# Editing a nanobody against a DUF2384 protein

The target was a DUF2384 domain-containing protein from Microbacteriaceae.

Target sequence: MDVVEYGSWRRAGDEARELTIAQIATRRREVLGVRLVAYIGGEGTTSVVGAWVEGRAVPSADSDARLRTAFHALGILLERWDAVTIQSWFKGMNPLLGDVSPSRFLRERAPEAASDVLVAARFAMIS

Starting nanobody, numbered sequentially along the chain: QVQLQESGGGLVQAGGSLRLSCAASGRTDSIVVVAWFRQTPGKEREFVAAIKLRSDRPLYADSVKGRLTISRGNAKNTVSLQMNVLKPDDTAVYYCAALVDTDEYEAIYWGQGTQVTVSS

In silico complex, binder last:
């Protein structure tokens, strides 16, 4: 019987809840890339990410929730993966999400359903 | 600690049905998701289905939608995978996995696996 313990996953969840959007965008935009962050947030351009980082704009409640879920998933995946692999995971079709990519799932679904992305991220870590 | 035991595998003709069961023991109140994966020799484990226990909401791989149903079993701490209209491509070892979430850590536990063989 195999078991793998993931201590860092609790910290990822705590940070996703406790940090401001500016802090999240500042710390994580280089891992996800500004295009992916803007896309998940529901935006058509990347300039909005700079506005969030600098505090010149605040995302909508729905965009905020989507971004926090993406940040949580990112923290889960950082247990084992580098930025390139993580970005590929966000863009690739995912069988736990009905063959929709995690980024599209986050952008297109209500934030309440976004927790499926977190399940998908956790099971991605088991290979 | 959580222990998982699969049962219900076996040999079946194409078009037939099997019902797999995953029984959990130990600290079962910490289990938040139970999933089924399957593996053929030489390949990576493939996601089949999962159930989020708090909401009782299932998730399915596209390749099995409409043929397989995951649900809570009648016995305490069990999850079932009803497998209908089985195809030779469904031949694999089926593993149960449990995602555990406690105040101190998260973990994934695996069962030993149960063989499903679908003959033409």
């Amino acid at each position: 019987m195999d078991v793998v313990e993931y201590g860092s996953w609790r910290r990822a969840g705590d940070e996703a809840r406790e940090l401001t959007i500016a802090q999240i965008a500042t710390r994580r935009r280089e891992v996800l890339g500004v295009r992916l962050v803007a896309y998940i947030g529901g935006e058509g351009t990347t300039s909005v990410v700079g506005a969030w980082v600098e505090g010149r704009a605040v995302p909508s409640a729905d965009s905020d929730a989507r971004l926090r879920t993406a940040f949580h998933a990112l923290g889960i995946l950082l247990e084992r993966w580098d930025a390139v692999t993580i970005q590929s995971w966000f863009k690739g079709m995912n069988p736990l999400l009905g063959d929709v990519s995690p980024s599209r799932f986050l952008r297109e679904r209500a934030p309440e359903a976004a927790s499926d992305v977190l399940v998908a991220a956790r099971f991605a870590m088991i290979s | 600690q959580v222990q998982l035991q699969e049962s219900g595998g076996g040999l079946v003709q194409a078009g037939g049905s099997l019902r797999l069961s995953c029984a959990a023991s130990g600290r079962t109140d910490s289990i938040v998701v139970v999933a089924w994966f399957r593996q053929t020799p030489g390949k990576e484990r493939e996601f089949v289905a999962a159930i989020k226990l708090r909401s009782d909401r299932p998730l399915y791989a596209d390749s099995v939608k409409g043929r397989l149903t995951i649900s809570r079993g009648n016995a305490k701490n069990t999850v079932s995978l009803q497998m209908n209209v089985l195809k030779p491509d469904d031949t694999a070892v089926y593993y149960c996995a449990a995602l555990v979430d406690t105040d101190e850590y998260e973990a994934i536990y695996w069962g030993q696996g149960t063989q499903v063989t679908v003959s033409s």

All structures and binding outcomes here were computed, and none was checked by experiment.

## Trial 1

K52L, A107L and I108L were applied to the starting design. In CDR2, Lys52 had a hydrogen bond to target Ser115 and a salt bridge to target Asp116. In CDR3, Ala107 lay against target Glu5, while Ile108 paired backbones with target Val4 and contacted target Tyr6, Phe123 and Ile126.

Predicted binding gave a large advantage to the starting design, which stayed the current lead. The pose shifted, Leu52 only grazed the target, and Leu108 lost target Tyr6 and Phe123. Leu107 added target Val3, apparently too little compensation.

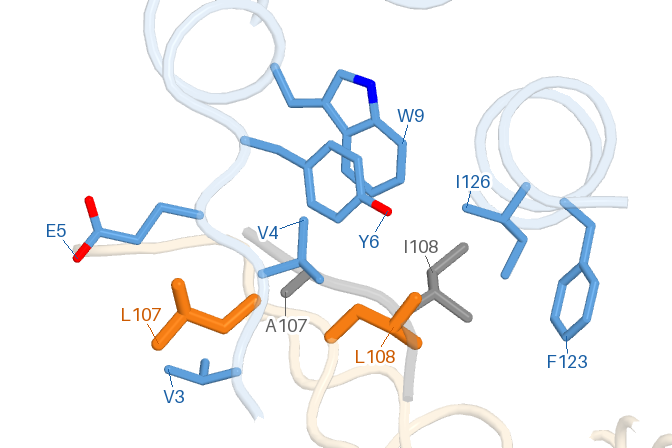
I108L and A107L near target Val3, Val4, Glu5 and Ile126, with old side chains gray, new ones orange and target residues blue. Only one of the repeated predictions is pictured each time, with dashes for its possible hydrogen bonds; only those that persist from model to model count as bonds in the text.

## Trial 2

R57N replaced a CDR2 arginine salt-bridged to target Asp116, and A107I enlarged the alanine beside target Glu5.

Relative to the current lead, the pair made the predicted interaction much weaker. No reliable pose emerged, so contacts could not explain the loss.

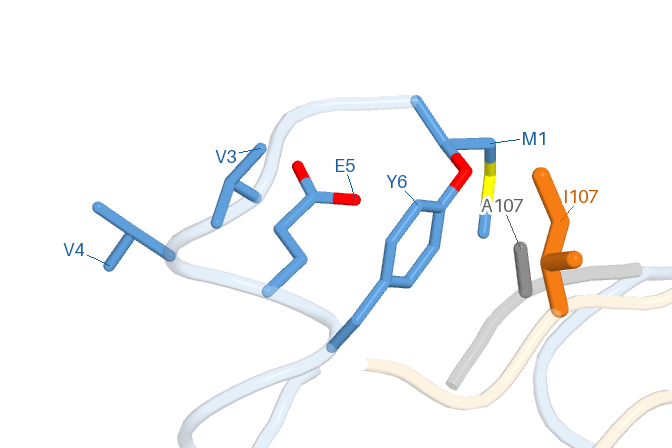
A107I beside target Val3, Val4 and Glu5.

## Trial 3

K52L removed the lysine bonded to target Ser115 and Asp116. E104G removed a CDR3 glutamate that brushed target Arg10.

Our calculations indicated that these edits disfavored complex formation. The pose shifted, and both new residues made only glancing contact. Binder Arg54 picked up a salt bridge to target Asp116, but Leu52 probably packed too loosely to repay the lysine's lost bonds.

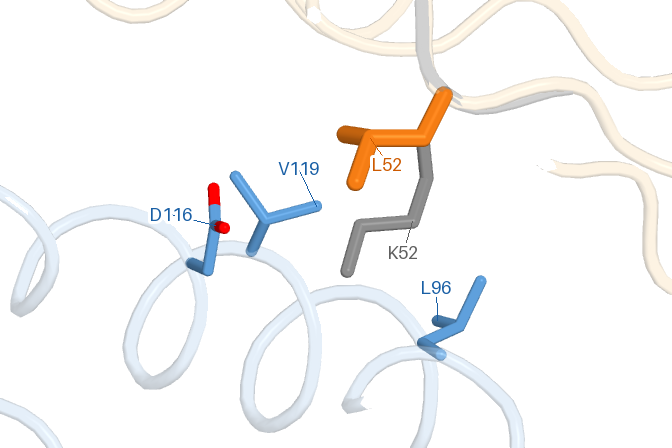
K52L near target Leu96, Asp116 and Val119, with the old binder laid onto the new pose.

## Trial 4

A35L enlarged a CDR1 alanine resting on target Phe123, and R57L removed the arginine paired with target Asp116.

The modelled interaction suffered badly, with no dependable pose. Leucine may have crowded the target's aromatic ring, though the lost charge could also have mattered.

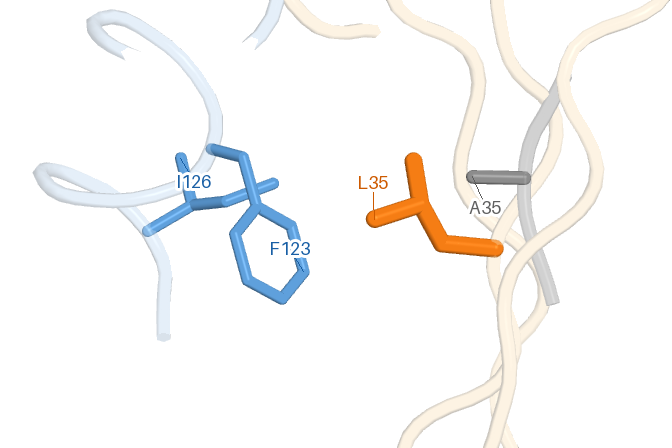
A35L near target Phe123 and Ile126.

## Trial 5

K52L, R57N and I108L were combined. Lys52 and Arg57 both had salt bridges to target Asp116, and Ile108 contacted target Val4, Tyr6, Phe123 and Ile126.

The model suggested higher affinity than before, and all three edits entered the current lead. In a shifted pose, Leu52 nestled against target Leu96, Asp116 and Val119. Asn57 touched target Leu96 and hydrogen-bonded to its backbone. Leu108 kept its partners except target Phe123.

Each edit had already appeared in a losing variant, so context mattered. Plausibly, the short amide anchored CDR2 on the target loop where Leu52 could pack properly.

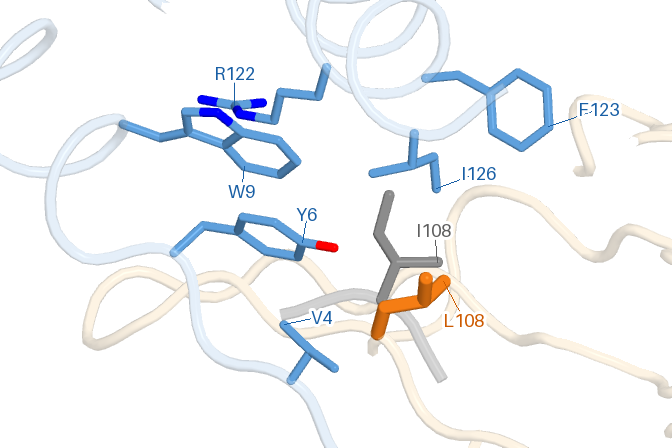
I108L among target Val4, Tyr6, Phe123 and Ile126.

## Trial 6

V33A trimmed a CDR1 valine now resting on target Phe123. L108I restored isoleucine where leucine contacted target Val4, Tyr6 and Ile126.

Given these edits, the variant was expected to fall short of the current lead in binding. Both positions kept their partners. Elsewhere, binder Phe37 lost target Ser127 and binder Leu59 lost target Phe123, while two other residues gained contacts, leaving no clear explanation.

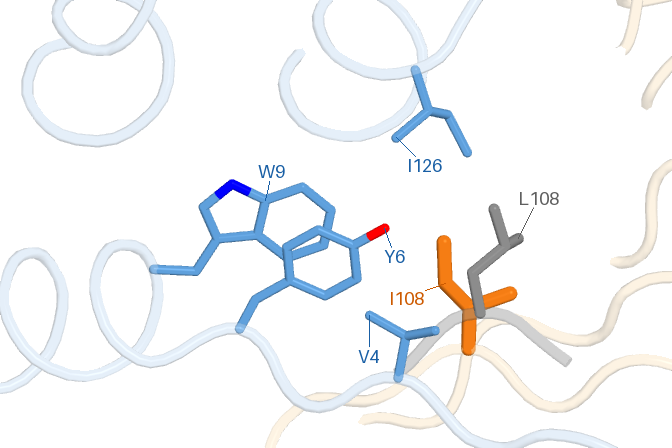
L108I near target Val4, Tyr6 and Ile126.

## Trial 7

P58M replaced a CDR2 proline that skimmed target Pro95 and Leu96. L108F put an aromatic ring in place of the leucine against target Tyr6 and Ile126.

On predicted binding, the advantage went to the current lead. Met58 remained peripheral, and Phe108 traded target Tyr6 for Phe123 while keeping its backbone bond. The ring may have fitted less well, or losing proline may have loosened CDR2.

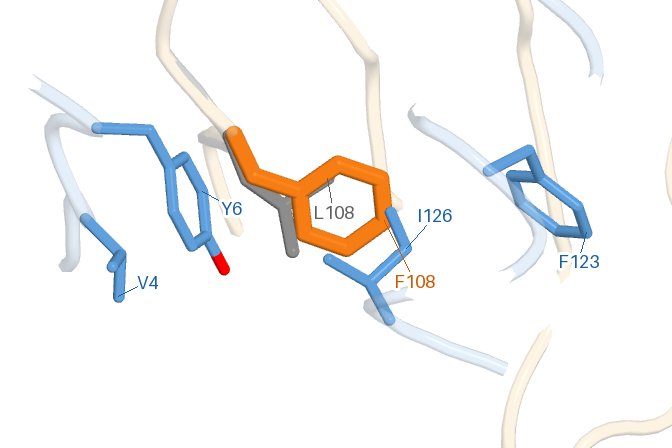
L108F among target Val4, Tyr6, Phe123 and Ile126.

## Trial 8

V33I, L59G and L108I came together. Val33 touched target Phe123, Leu59 in CDR2 spanned target Pro95, Leu96 and Phe123, and Leu108 contacted target Val4, Tyr6 and Ile126.

Relative to the current lead, the modelled interaction became much weaker. Ile33 added target Leu96 and Val119, but Gly59 only grazed target Pro95, and Ile108 retained just target Ile126. Binder Leu52 and Asn57 also lost packing. Removing the broad hydrophobic cover of Leu59 was a likely contributor.

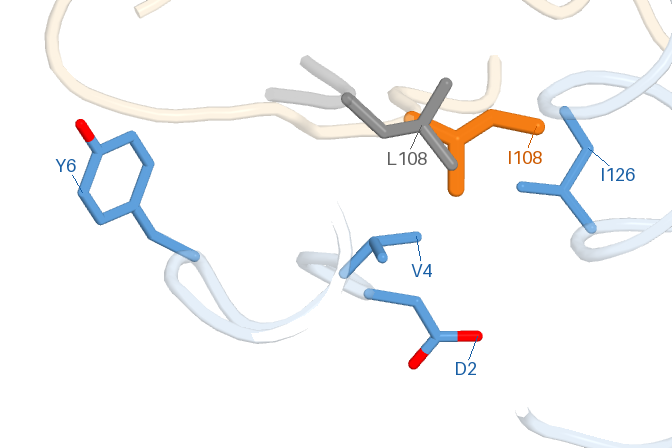
L108I near target Val4, Tyr6 and Ile126.

## Trial 9

V32T changed a CDR1 valine on target Val119, P58T replaced the proline skirting target Pro95 and Leu96, and A107I enlarged the alanine on target Glu5.

Our calculations indicated that the combination disfavored complex formation. Both threonines kept the old contacts. Ile107 added target Val3, but neighboring Leu108 lost target Tyr6. That loss had also accompanied Leu107, suggesting that bulk here disturbed the strand's fit.

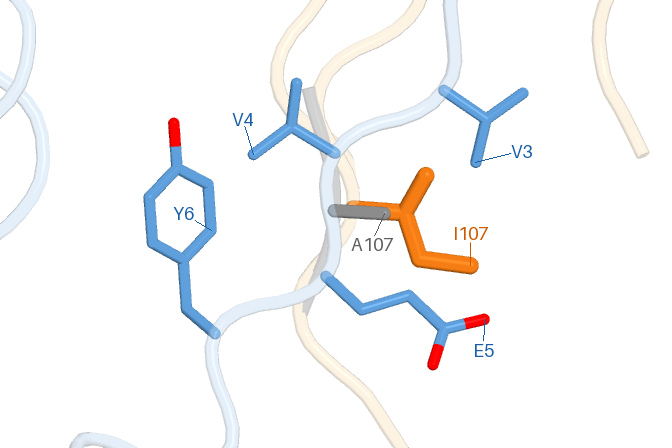
A107I beside target Val3, Glu5 and Tyr6.

## Trial 10

N57I replaced the asparagine hydrogen-bonded to the backbone of target Leu96. L108M changed the leucine against target Tyr6 and Ile126.

The predicted interaction suffered greatly. Met108 preserved the leucine's contacts, whereas Ile57 still touched target Leu96 but had no side-chain group able to hydrogen-bond. That missing bond was the likeliest cause.

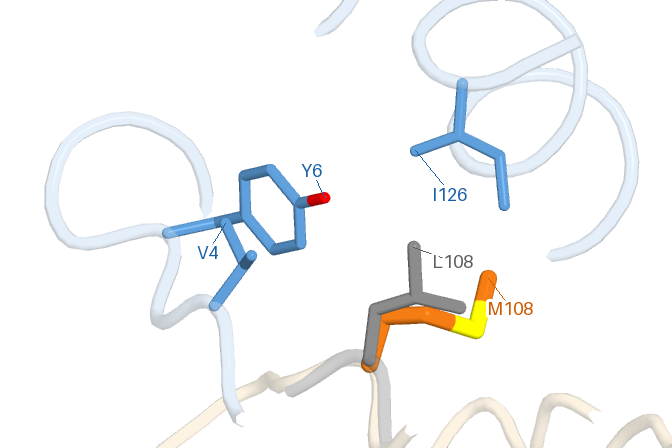
L108M near target Val4, Tyr6 and Ile126.

## Trial 11

R54H in CDR2 and D101E in CDR3 altered two salt bridges, from Arg54 to target Asp116 and from Asp101 to target Arg122.

The model suggested that affinity stayed about where it was, and the current lead was retained. His54 hydrogen-bonded to target Asp116, and Glu101 kept the bridge with added packing. Both sites seemed to tolerate a different side chain that preserved a polar partnership.

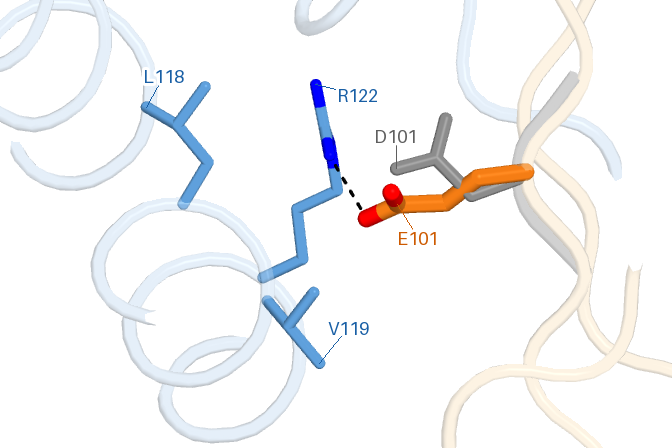
D101E near target Val119 and Arg122.

## Trial 12

V33N put an amide in place of the valine on target Phe123, and Y109R replaced a CDR3 tyrosine lying on target Val3.

With these edits, the variant was expected to bind far less well than the current lead. It yielded no trustworthy pose. Placing strongly polar groups against two hydrophobic partners may have been costly.

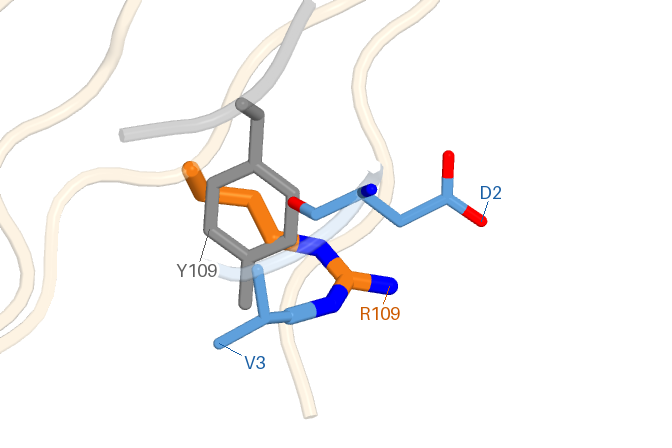
Y109R beside target Asp2 and Val3.

## Trial 13

N57S, E104S and L108I were combined. Asn57 bonded to the backbone of target Leu96, Glu104 brushed target Arg10, and Leu108 contacted target Val4, Tyr6 and Ile126.

Predicted binding gave the current lead a large advantage. Ser104 gained a backbone hydrogen bond to target Arg10 and Ile108 kept its partners, but binder Ala107 lost target Glu5. Ser57 lacked the asparagine's hydrogen bond, perhaps being too short, which again pointed to that bond.

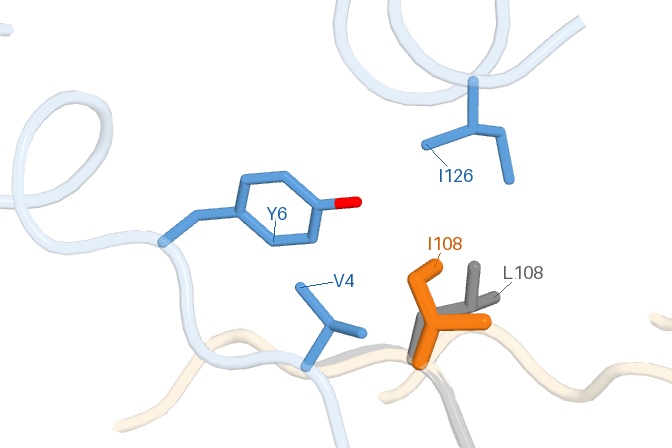
L108I against target Val4, Tyr6 and Ile126.

## Trial 14

A50Y enlarged a CDR2 alanine on target Phe123. E106Q neutralized a CDR3 glutamate that paired backbones with target Tyr6, touched target Trp9 and formed a salt bridge with target Arg122.

Relative to the current lead, the predicted interaction was much weaker, and no pose could be assigned reliably. Tyrosine may have found no room beside target Phe123, although the two edits could not be separated.

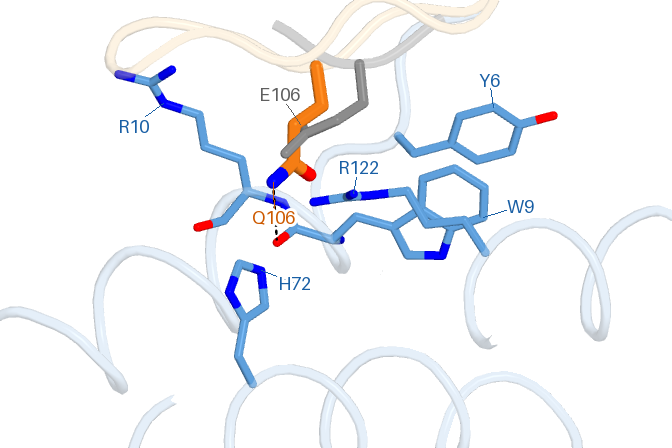
E106Q near target Tyr6, Trp9 and Arg122.

## Trial 15

V33G and E106G removed two side chains: the valine on target Phe123 and the glutamate engaging target Tyr6, Trp9 and Arg122.

Our calculations indicated that the pair favored complex formation, and both edits joined the current lead. The glycines made only faint contact. Binder Leu99 gained target Val119 and binder Tyr105 gained target Arg10, while binder Phe37, Phe47 and Leu59 each lost a contact.

These exchanges did not readily explain the gain, though added flexibility may have let CDR3 settle. The Glu106 salt bridge was dispensable here, making Tyr50 the stronger suspect in trial 14.

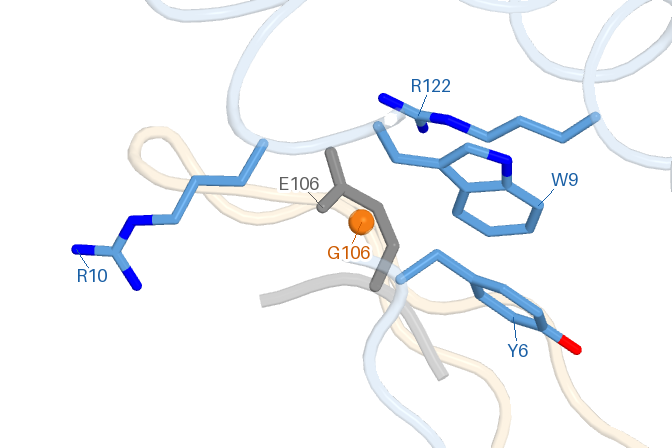
E106G near target Tyr6, Trp9 and Arg122.

## Trial 16

S55E changed a CDR2 serine that grazed target Leu96. A107G trimmed an alanine now only lightly touching target Val3, Val4, Glu5 and Trp9.

The modelled interaction suffered. Glu55 formed a salt bridge with target Arg109, while Gly107 merely skimmed target Val4 and Trp9. The new charge pair was not enough, possibly because consecutive glycines at 106 and 107 left CDR3 too flexible.

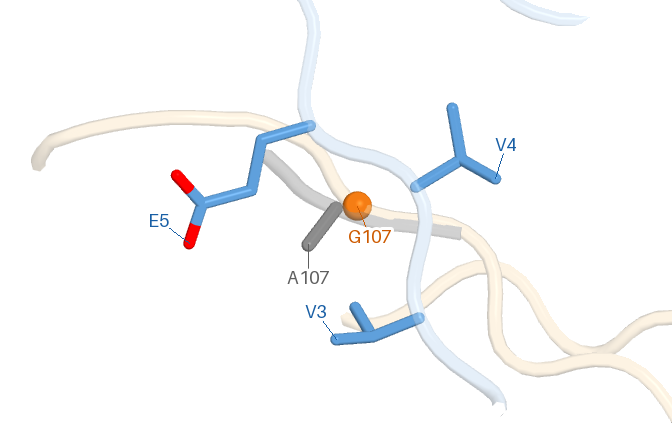
A107G beside target Val3, Val4 and Glu5.

## Trial 17

V32T replaced the valine on target Val119, and E104G removed a glutamate now brushing target Arg17.

The model suggested higher affinity than before, and both edits were carried into the current lead. Thr32, similar in shape to valine, stayed on target Val119. Gly104 made a backbone hydrogen bond to target Arg122, perhaps helped by glycine's conformational freedom. Both edits had appeared in losing variants, so any benefit probably depended on the surrounding sequence.

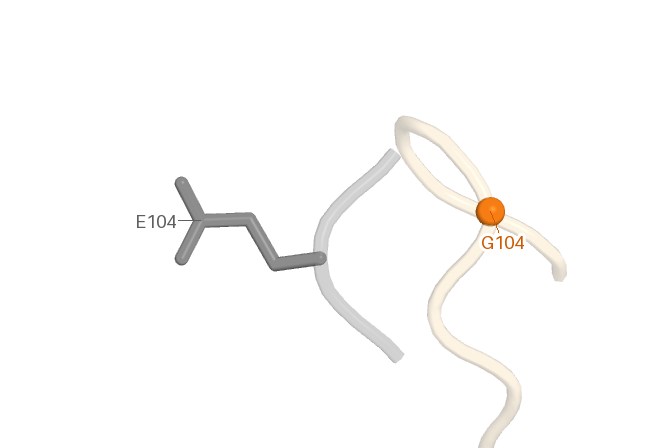
E104G with the old binder laid onto the new pose and no target residue near enough to draw.

## Trial 18

N57I replaced the asparagine bonded to the backbone of target Leu96, and Y109S shortened the tyrosine on target Val3.

Given this pair, the variant was expected to fall far short of the current lead in binding. Ile57 again packed without hydrogen-bonding, Ser109 scarcely reached target Asp2 and Val3, and binder Arg54 lost target Ala113. Losing both the polar anchor and the aromatic cover probably contributed.

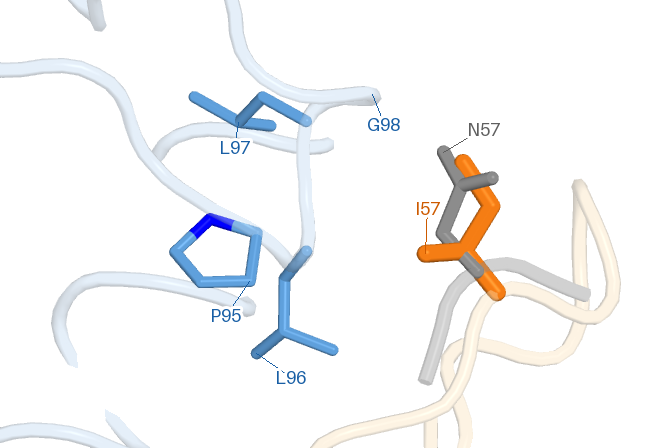
N57I beside target Pro95, Leu96 and Leu97.

## The final design

The best design came from trial 17 and carried V32T, V33G, K52L, R57N, E104G, E106G and I108L. It had a confidently modelled interface and was predicted to bind far better than the start.

Final sequence: QVQLQESGGGLVQAGGSLRLSCAASGRTDSITGVAWFRQTPGKEREFVAAILLRSDNPLYADSVKGRLTISRGNAKNTVSLQMNVLKPDDTAVYYCAALVDTDGYGALYWGQGTQVTVSS

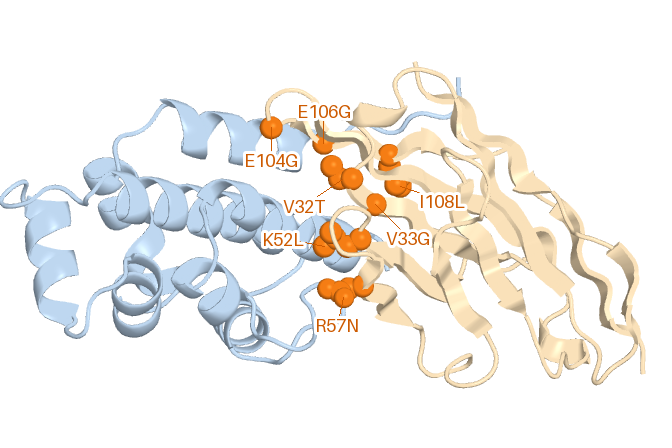
The whole final complex, with the target pale blue, the binder pale orange and side chains that differ from the start as orange spheres.

## What this target wants

The predictions favored hydrophobic cover over the target helix bearing Val119, Phe123 and Ile126. Binder Leu99, Leu52, Leu108, Phe37 and Thr32 supplied it, with small residues beside target Phe123: Ala35, Ala50 and Gly33. At the target's Pro95–Leu96 loop, they favored binder Leu59 for packing and Asn57 for a hydrogen bond to the backbone. Every variant that replaced that asparagine was predicted to bind far worse.

Along the target's N-terminus, the preferred design had backbone bonds from binder Leu108 and Trp110 to target Val4 and Asp2, with binder Tyr109 covering target Val3. Polar partners completed the interface: binder Arg54 for target Asp116, Asp101 for target Arg122, and Tyr105 for target Asp14 and Arg17. Histidine at 54 and glutamate at 101 were tolerated together, and glycines at 104 and 106 suited the final CDR3.

The predictions argued against bulk at binder positions 35 and 50, stripping Leu59, and replacing Pro58, Ala107, Leu108 or Tyr109. Salt bridges alone were a poor guide, since both variants that removed some and won, and one that added one and lost, turned up. Because edits always came in groups, these preferences were inferred from combinations, and an edit disfavored in one setting could be favored in another.